Side-chain preferences of an antibody Fv modelled against a MarR family transcriptional regulator

The target was a MarR family transcriptional regulator, represented by this sequence: MAKLTNYQLNTLRAISEGQVMLRGRFDRYWWESTDTLCSAVARRLKSKGLIKTVYLNPVRDRVELTASGFQTIEGANQ

The starting binder was an antibody Fv: VH: QVQLVQSGAEVKKPGASVKVSCKAFGYTFTSYATHWVRQAPGQGLEWVGWISYKHGKPRYAQKFQGRVTMTRDTSISTAYMELSRLRSDDTAVYYCARSARKNLFIMDSWGQGTMVTVSS VL: DIQMTQSPSSVSASVGDRVTIACQASQYINTNVNWYQQRPGKAPQLLIYKASNLQSGVPSRFSGSGSGTDFTLTINSLQPEDFATYYCQQIDLLPLTFGGGTKLEIK

Backbone model:
């Protein structure tokens, strides 16, 4: 895996630790707890195959780490 | 040569706990994650969870969350899986398997299995 | 959870036959599929990883293909040692999940 920025890696860690990221209309991503937008980093991580969207309801998806996302956190960048 | 050697068969009553060990030979234990997979008699394979190589952090299938604990002792190259509040449908062969840090979900070597029987 | 639907559940074949085993994922998983062989009374053994990569030491008569949701394992020119149960496994999301298995029996 190509190396990630610290921001990208910390985003993956937050998801792995149970922080809920959502995706909604217009391909917008945000943290549920703070309503903070994170669309740019989420799209980048999705394009790298490190996160995936999973259906939640007609208006929102939940974001989950892929197996590759977990592998990246575990130390592809030791 | 690579080998994972598991502890012997266990017979338990409902409500008890079981702890299965998996000792690693022929590889650098701290460079591999350890997975646990079970197989009920005559049934298919079911992933229980894994413990990571770097920080020893476990992740469990939701079905087992709250009943399973995965640990390791790197000083003796041994991984453990403990399952509590056993019920009859936990009767299965429990396998450990390793995966390399470069390919954390490719289980390239497996232990021989440990039969756990839960009966009244 | 991602469900892996494996077919057929059993197949009878003769030595020398060509057999294909199918596995369908409940959602898109790219090439994130492994295949395992399990002989009676033994632990599973890895055959194919990431849909099409042959594990070291596995005979070349085994091959895998597929992408997205549909995957196949092909065994060309069956040998007596190939009569076993075969499992696909998705490795895209946790929990990792296996297909129901395909028992390959001698005719």
């Amino acid at each position: 895996m190509a190396k990630l920025t610290n921001y990208q890696l910390n985003t993956l860690r937050a998801i792995s630790e149970g922080q809920v990221m959502l995706r909604g209309r217009f391909d917008r991503y945000w943290w549920e707890s703070t309503d903070t937008l994170c669309s740019a980093v989420a799209r980048r991580l999705k394009s790298k195959g490190l996160i995936k969207t999973v259906y939640l309801n007609p208006v929102r998806d939940r974001v989950e780490l892929t197996a590759s996302g977990f592998q990246t956190i575990e130390g592809a960048n030791q | 040569q690579v080998q994972l050697v598991q502890s012997g068969a266990e017979v338990k009553k409902p409500g008890a706990s079981v702890k299965v060990s998996c000792k690693a030979f022929g590889y650098t234990f701290t460079s591999y994650a350890t997975h646990w997979v079970r197989q009920a008699p005559g049934q298919g394979l079911e992933w229980v969870g894994w413990i990571s190589y770097k920080h020893g952090k476990p992740r469990y299938a939701q079905k087992f969350q709250g009943r399973v604990t995965m640990t390791r002792d790197t000083s003796i190259s041994t991984a453990y899986m403990e399952l509590s509040r056993l019920r009859s449908d936990d009767t299965a062969v429990y396998y450990c398997a390793r995966s390399a840090r470069k390919n954390l979900f490719i289980m390239d070597s497996w232990g021989q299995g440990t039969m756990v029987t839960v009966s009244s | 959870d991602i469900q892996m639907t494996q077919s057929p559940s059993s197949v009878s074949a003769s030595v020398g036959d060509r057999v294909t085993i199918a596995c369908q994922a409940s959602q898109y998983i790219n090439t994130n599929v492994n295949w395992y062989q399990q002989r009676p009374g033994k632990a599973p053994q890895l055959l194919i990883y990431k849909a099409s990569n042959l594990q070291s030491g596995v005979p070349s008569r085994f091959s895998g293909s597929g992408s997205g949701t549909d995957f196949t394992l092909t065994i060309n020119s069956l040998q007596p040692e190939d009569f076993a149960t075969y499992y696909c496994q998705q490795i895209d999301l946790l929990p990792l999940t296996f297909g129901g298995g395909t028992k390959l029996e001698i005719k």

The site centred on a target helix bearing A67, F70, Q71, I73 and E74, followed by a tail ending at Q78. Nearby lay S16, E17, K52, E64 and T66. The heavy chain (HC) initially met the helix and tail through CDR-H2 and CDR-H3, while the light chain (LC) reached K52, T66, A67 and F70.

Binder residues are marked HC or LC and numbered sequentially along each chain; unmarked residues belong to the target. Each round modified the best design so far, the incumbent. Every structure and every effect on binding described here came from computation, and none from experiment.

Round 1 tried HC F105R, replacing a CDR-H3 ring that rested on A67 and F70. Carrying this swap, the binder formed a far weaker predicted interaction than the incumbent. No reliable pose emerged, but a charged side chain was probably ill suited to this nonpolar patch.

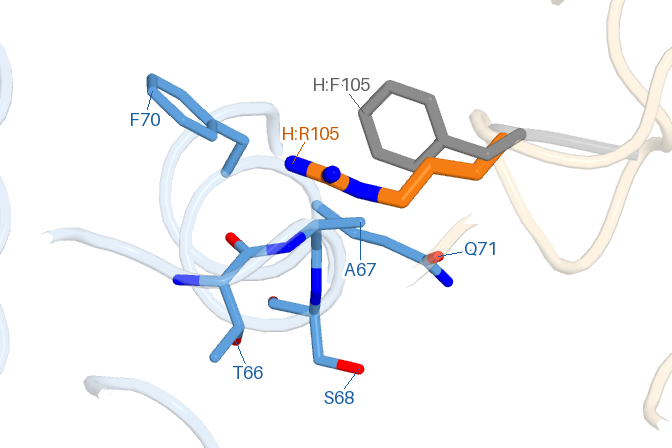
HC F105R is overlaid on the earlier pose, with the old side chain in gray, the new one in orange, and target residues including A67 and F70 in blue. These views use one predicted model apiece and draw its polar contacts as dashes; the text follows the consensus of the predictions, so the two can differ.

Round 2 introduced HC K102V, where the lysine's backbone hydrogen-bonded to Q71. The variant was expected to bind more weakly than the incumbent. Its placement was uncertain, though a β-branched valine may have disfavored the loop shape behind that bond.

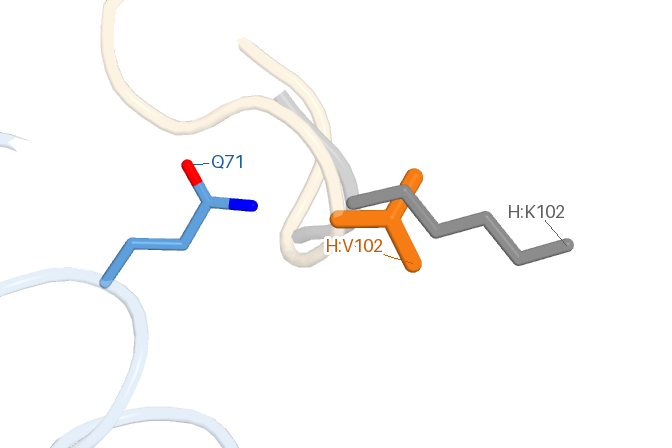
HC K102V is shown beside target Q71.

In round 3, HC L104Y replaced a leucine lying against Q71 and E74. According to the prediction, the variant bound worse than the incumbent. The new contacts could not be assigned; tyrosine may have been too bulky so close to the helix.

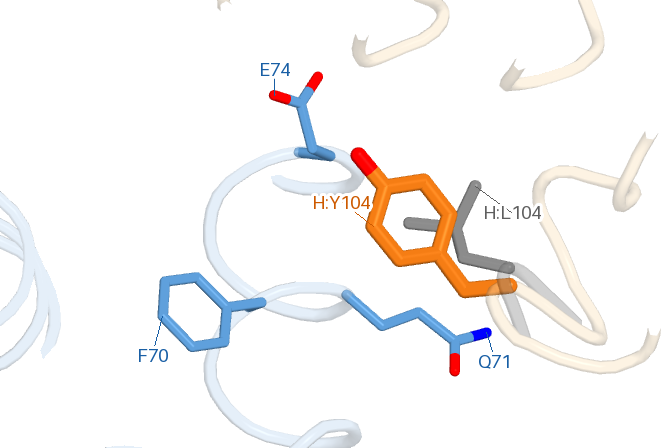
HC L104Y is shown with target F70, Q71 and E74.

Round 4 combined HC K102Q/LC L93Y, changing the lysine whose backbone bonded to Q71 and a CDR-L3 leucine touching K52 and T66. The pair was expected to weaken binding. Without a dependable structure, the cost could not be divided between losing a charge and adding a ring.

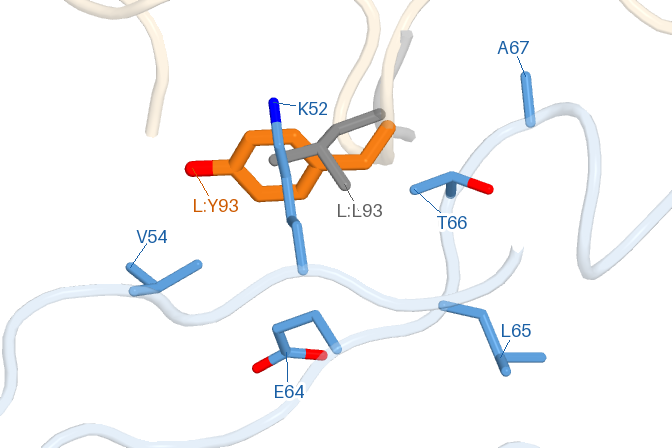
LC L93Y is shown among target residues including K52, E64 and T66.

Round 5 made HC R101K/I106T in CDR-H3. The arginine had packed against and hydrogen-bonded to Q78, whereas the isoleucine had no lasting target contact. The computed consequence was improved binding, and both swaps were carried forward. HC K101 only grazed Q71, and HC T106 made no steady contact. Elsewhere, HC W50 and HC L104 settled against F70, and the HC K54 backbone bonded to E74, while HC L104 left E74 and LC D92 lost its backbone bond to A67. The benefit may have come from this reseating, although neither swap could be credited alone.

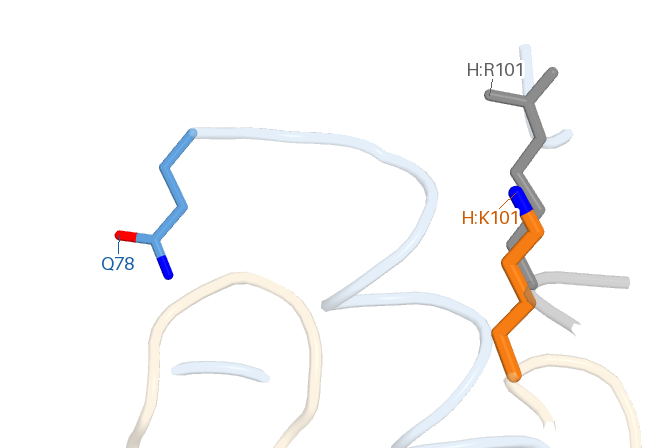
HC R101K is shown beside target Q78.

Round 6 tested HC Y53E in CDR-H2, where the tyrosine leaned on E74. Judged against the incumbent, the swap conferred diminished predicted binding. The glutamate found no stable partner, and the bond from the HC K54 backbone to E74 disappeared. Lost ring packing was a likely cause, perhaps compounded by repulsion between the acids.

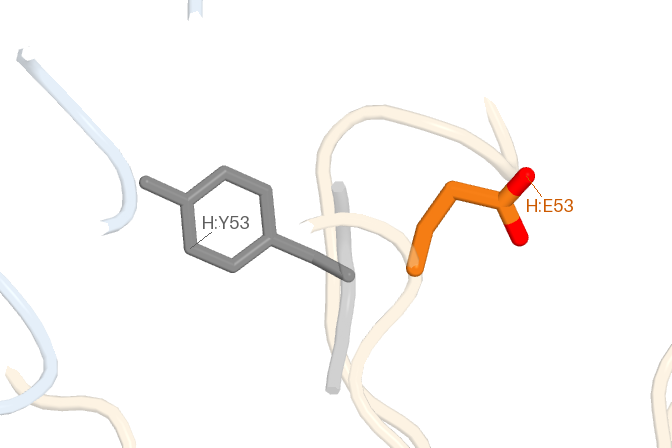
HC Y53E is shown with the old binder laid onto the new pose and no target residue near enough to draw.

Round 7 paired HC Y53N/K102S, replacing the tyrosine on E74 and a lysine that now only brushed Q71. With these swaps, the modelled interaction was weaker than the incumbent's. The serine still brushed Q71 and HC H55 gained contact with N77, but the asparagine held no steady contact and HC K54 again lost its backbone bond to E74. The resemblance to round 6 implicated the missing ring without excluding a cost from the serine.

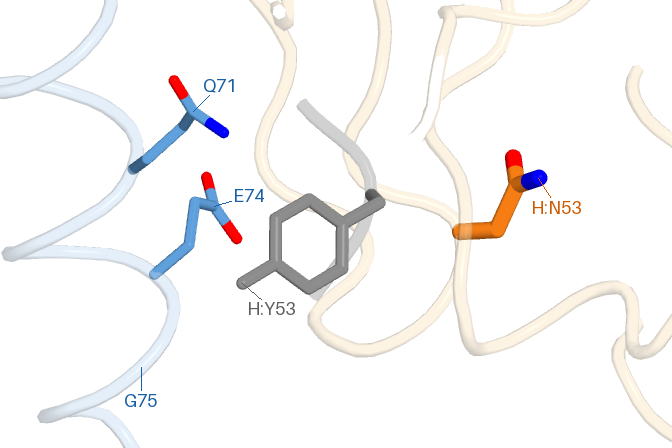
HC Y53N is shown with target Q71, E74 and G75.

In round 8, HC K54H replaced a lysine that lay against E74, bonded to it through the backbone, and hydrogen-bonded to N77. The variant was expected to bind far more weakly than the incumbent. It could not be placed with confidence, but the shorter, mostly neutral histidine plausibly lacked the reach and charge suited to the helix end near E74.

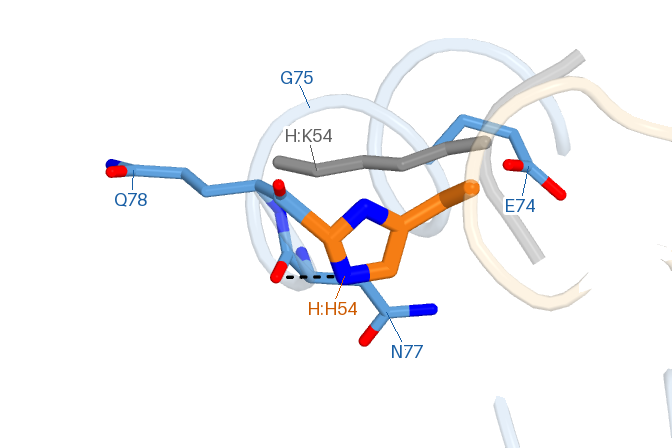
HC K54H is shown with target E74, G75, N77 and Q78.

Round 9 tried HC S52D, at a serine hydrogen-bonded to E74. The prediction had this variant binding far worse than the incumbent. Its geometry remained unresolved; aspartate probably crowded a tight position while bringing negative charge up to E74.

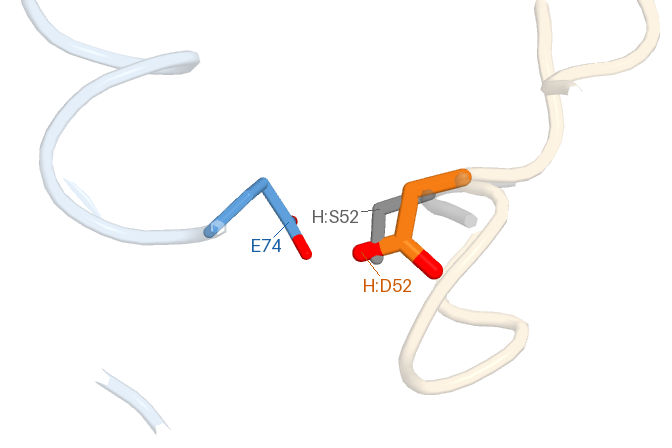
HC S52D is shown beside target E74.

Round 10 introduced HC K54W/K57Y. The first lysine had engaged E74 and N77, and the second had formed a salt bridge with E17. Together the swaps were expected to weaken binding greatly. No trustworthy pose resulted. Removing positive charges near target acids was a plausible cause, but the share due to HC K57Y was not isolated.

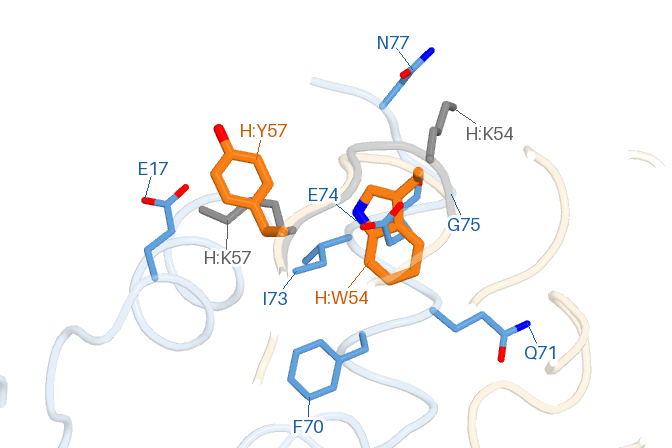
HC K54W/K57Y is overlaid on the earlier pose, near target residues including E17, E74 and N77.

Round 11 combined HC Y53R/LC I91V, altering the ring on E74 and an isoleucine that skimmed A67. The predicted consequence was worse binding. The arginine packed against E74 and added a salt bridge to it, while the valine still skimmed A67. These contacts did not explain the decline.

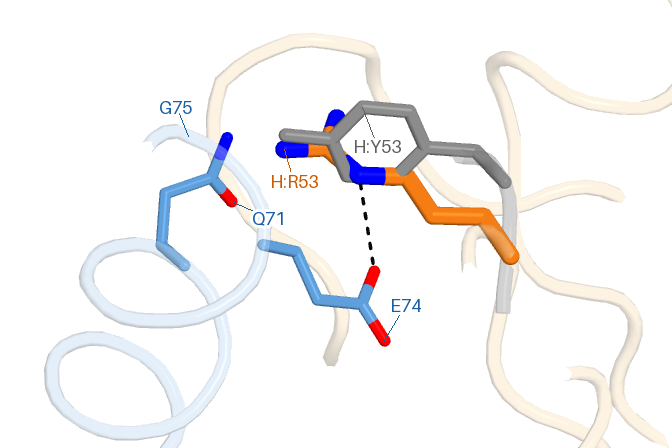
HC Y53R is shown with target Q71, E74 and G75.

Round 12 made LC L93Q/L94K, at leucines resting on K52 and F70, respectively. Relative to the incumbent, the pair conferred greatly diminished binding in the model. No clear arrangement was obtained, but the polar replacements presumably gave up hydrophobic packing at one or both positions.

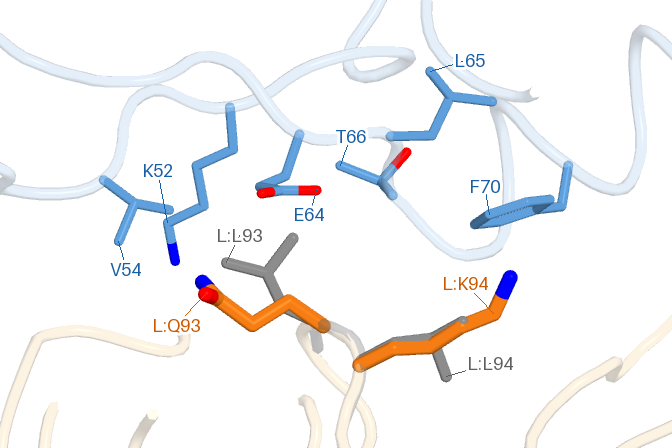
LC L93Q/L94K is overlaid on the earlier pose, near target residues including K52, E64 and F70.

In round 13, HC G56L replaced a CDR-H2 glycine that had no persistent contact with the target. Carrying the leucine, the binder formed a stronger predicted interaction and became the incumbent. The new side chain nestled against F70, I73 and E74, probably covering nonpolar helix surface that glycine had left unused.

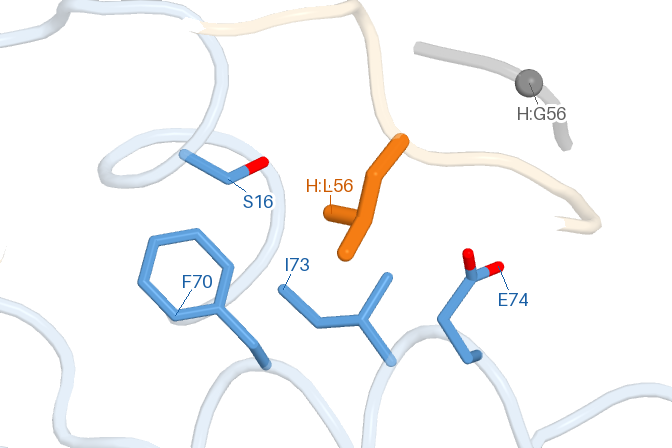
HC G56L is shown with target S16, F70, I73 and E74, the old binder laid onto the new pose.

Round 14 tested HC S52H/LC L94R, replacing the serine bonded to E74 and a leucine on F70. The variant was expected to bind much more weakly than the incumbent. Its pose was indeterminate. Crowding by histidine, a charge beside F70, or both could have been responsible.

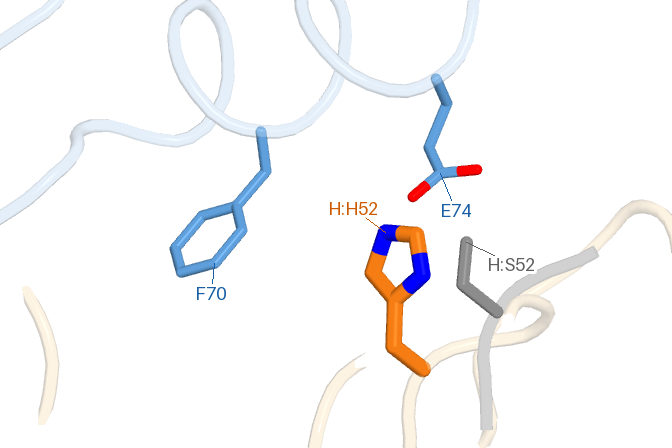
HC S52H is shown with target F70 and E74.

Round 15 tried HC S52G, at the same serine that hydrogen-bonded to E74. According to the prediction, the variant bound better than the incumbent, which it replaced. Glycine itself scarcely reached E74, but HC K54 gained a hydrogen bond to the A76 backbone, and HC H55 closed against I73 and E74. Removing the side chain apparently let the loop fit the helix more closely, consistent with the poor showing of larger residues here.

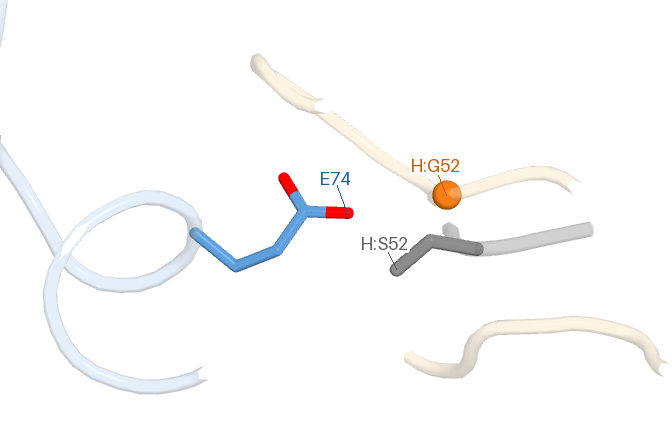
HC S52G is shown beside target E74.

Round 16 introduced HC K54R, where lysine bonded through its backbone to E74 and also to the backbone of A76. The swap was expected to leave binding about as it was, and the incumbent stayed. Arginine preserved those bonds, although HC H55 lost its bond to the Q78 backbone. Either long, positive side chain seemed to serve.

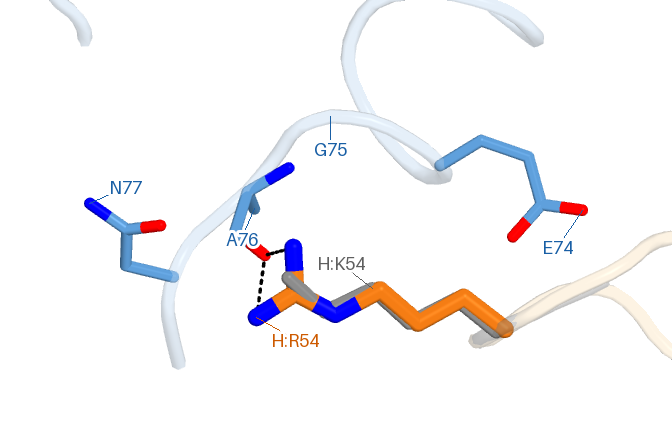
HC K54R is shown with target E74, G75, A76 and N77.

In round 17, HC Y53F changed a tyrosine that met E74 through packing and a backbone hydrogen bond. Predicted binding roughly held, and the swap was not adopted. Phenylalanine made the same contacts, suggesting that the ring mattered and the hydroxyl was dispensable.

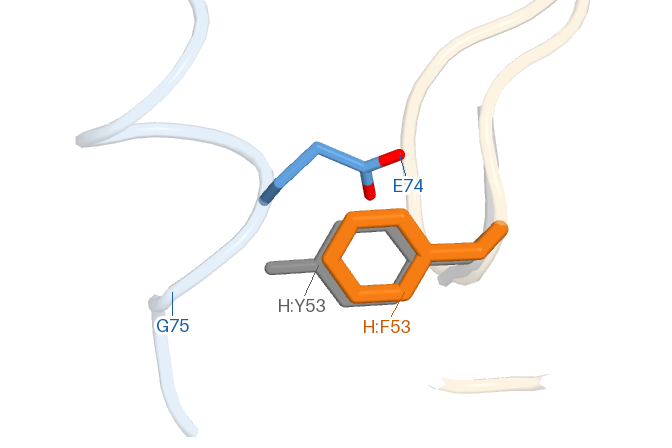
HC Y53F is shown with target E74 and G75.

Round 18 combined HC H55F/F105V. The histidine had lain against I73, E74, A76 and Q78, bonding to the backbones of A76 and Q78 and, through its own backbone, to E74. The phenylalanine had covered T66, A67 and F70. Judged against the incumbent, the pair conferred far poorer predicted binding. HC F55 lost the bonds to the tail and the packing on E74, and HC V105 reached only A67. A new backbone bond from HC N103 to Q71 and renewed contact between HC L104 and E74 did not compensate. Either swap could have driven the loss.

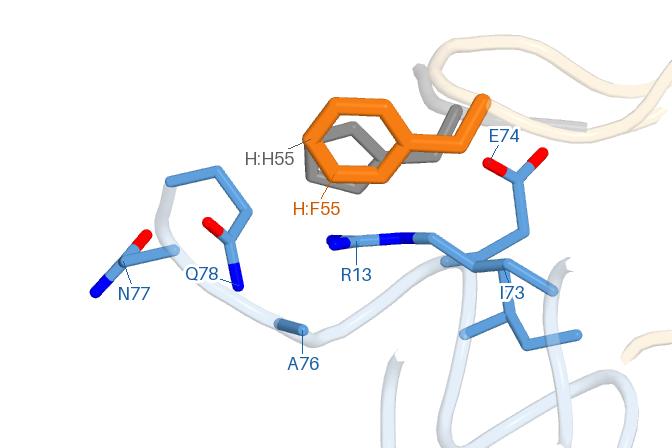
HC H55F is shown among target residues including I73, E74, A76 and Q78.

The best design overall was the incumbent from round 15, which carried HC S52G/G56L/R101K/I106T with an unchanged LC. It was predicted to bind far better than the start, with a confidently modelled interface.

Its sequence was: VH: QVQLVQSGAEVKKPGASVKVSCKAFGYTFTSYATHWVRQAPGQGLEWVGWIGYKHLKPRYAQKFQGRVTMTRDTSISTAYMELSRLRSDDTAVYYCARSAKKNLFTMDSWGQGTMVTVSS VL: DIQMTQSPSSVSASVGDRVTIACQASQYINTNVNWYQQRPGKAPQLLIYKASNLQSGVPSRFSGSGSGTDFTLTINSLQPEDFATYYCQQIDLLPLTFGGGTKLEIK

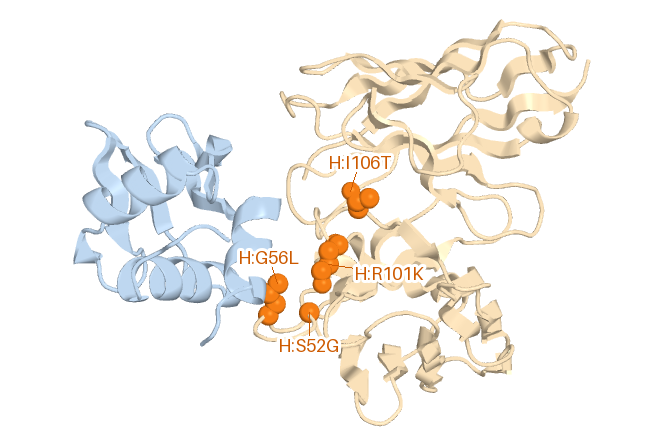
The whole final complex is shown with the target in pale blue, the binder in pale orange, and side chains that differ from the start as orange spheres.

Taken together, the predictions favored a hydrophobic cover over F70, supplied by HC W50, HC L56, HC L104, HC F105 and LC L94. They also favored a CDR-H2 loop whose backbone hydrogen-bonded closely around E74. That loop did best with glycine at HC 52, an aromatic ring at HC 53, lysine or arginine at HC 54, and leucine at HC 56. Around this core, the best model retained HC H55 bonded to the tail, HC K102 bonded to Q71, LC L93 against K52 and E64, and salt bridges from HC K57 to E17 and LC D92 to K52, although most of these were never tested singly. HC K101 and HC T106 were supported only as a pair.

The predictions disfavored positive charge against the F70 patch, acidic or bulky residues at HC 52, loss of the ring at HC 53 or HC 105, rings at HC 54, valine at HC 102 and tyrosine at HC 104. Near E74, they favored a close fit of the whole loop over any single polar side-chain contact.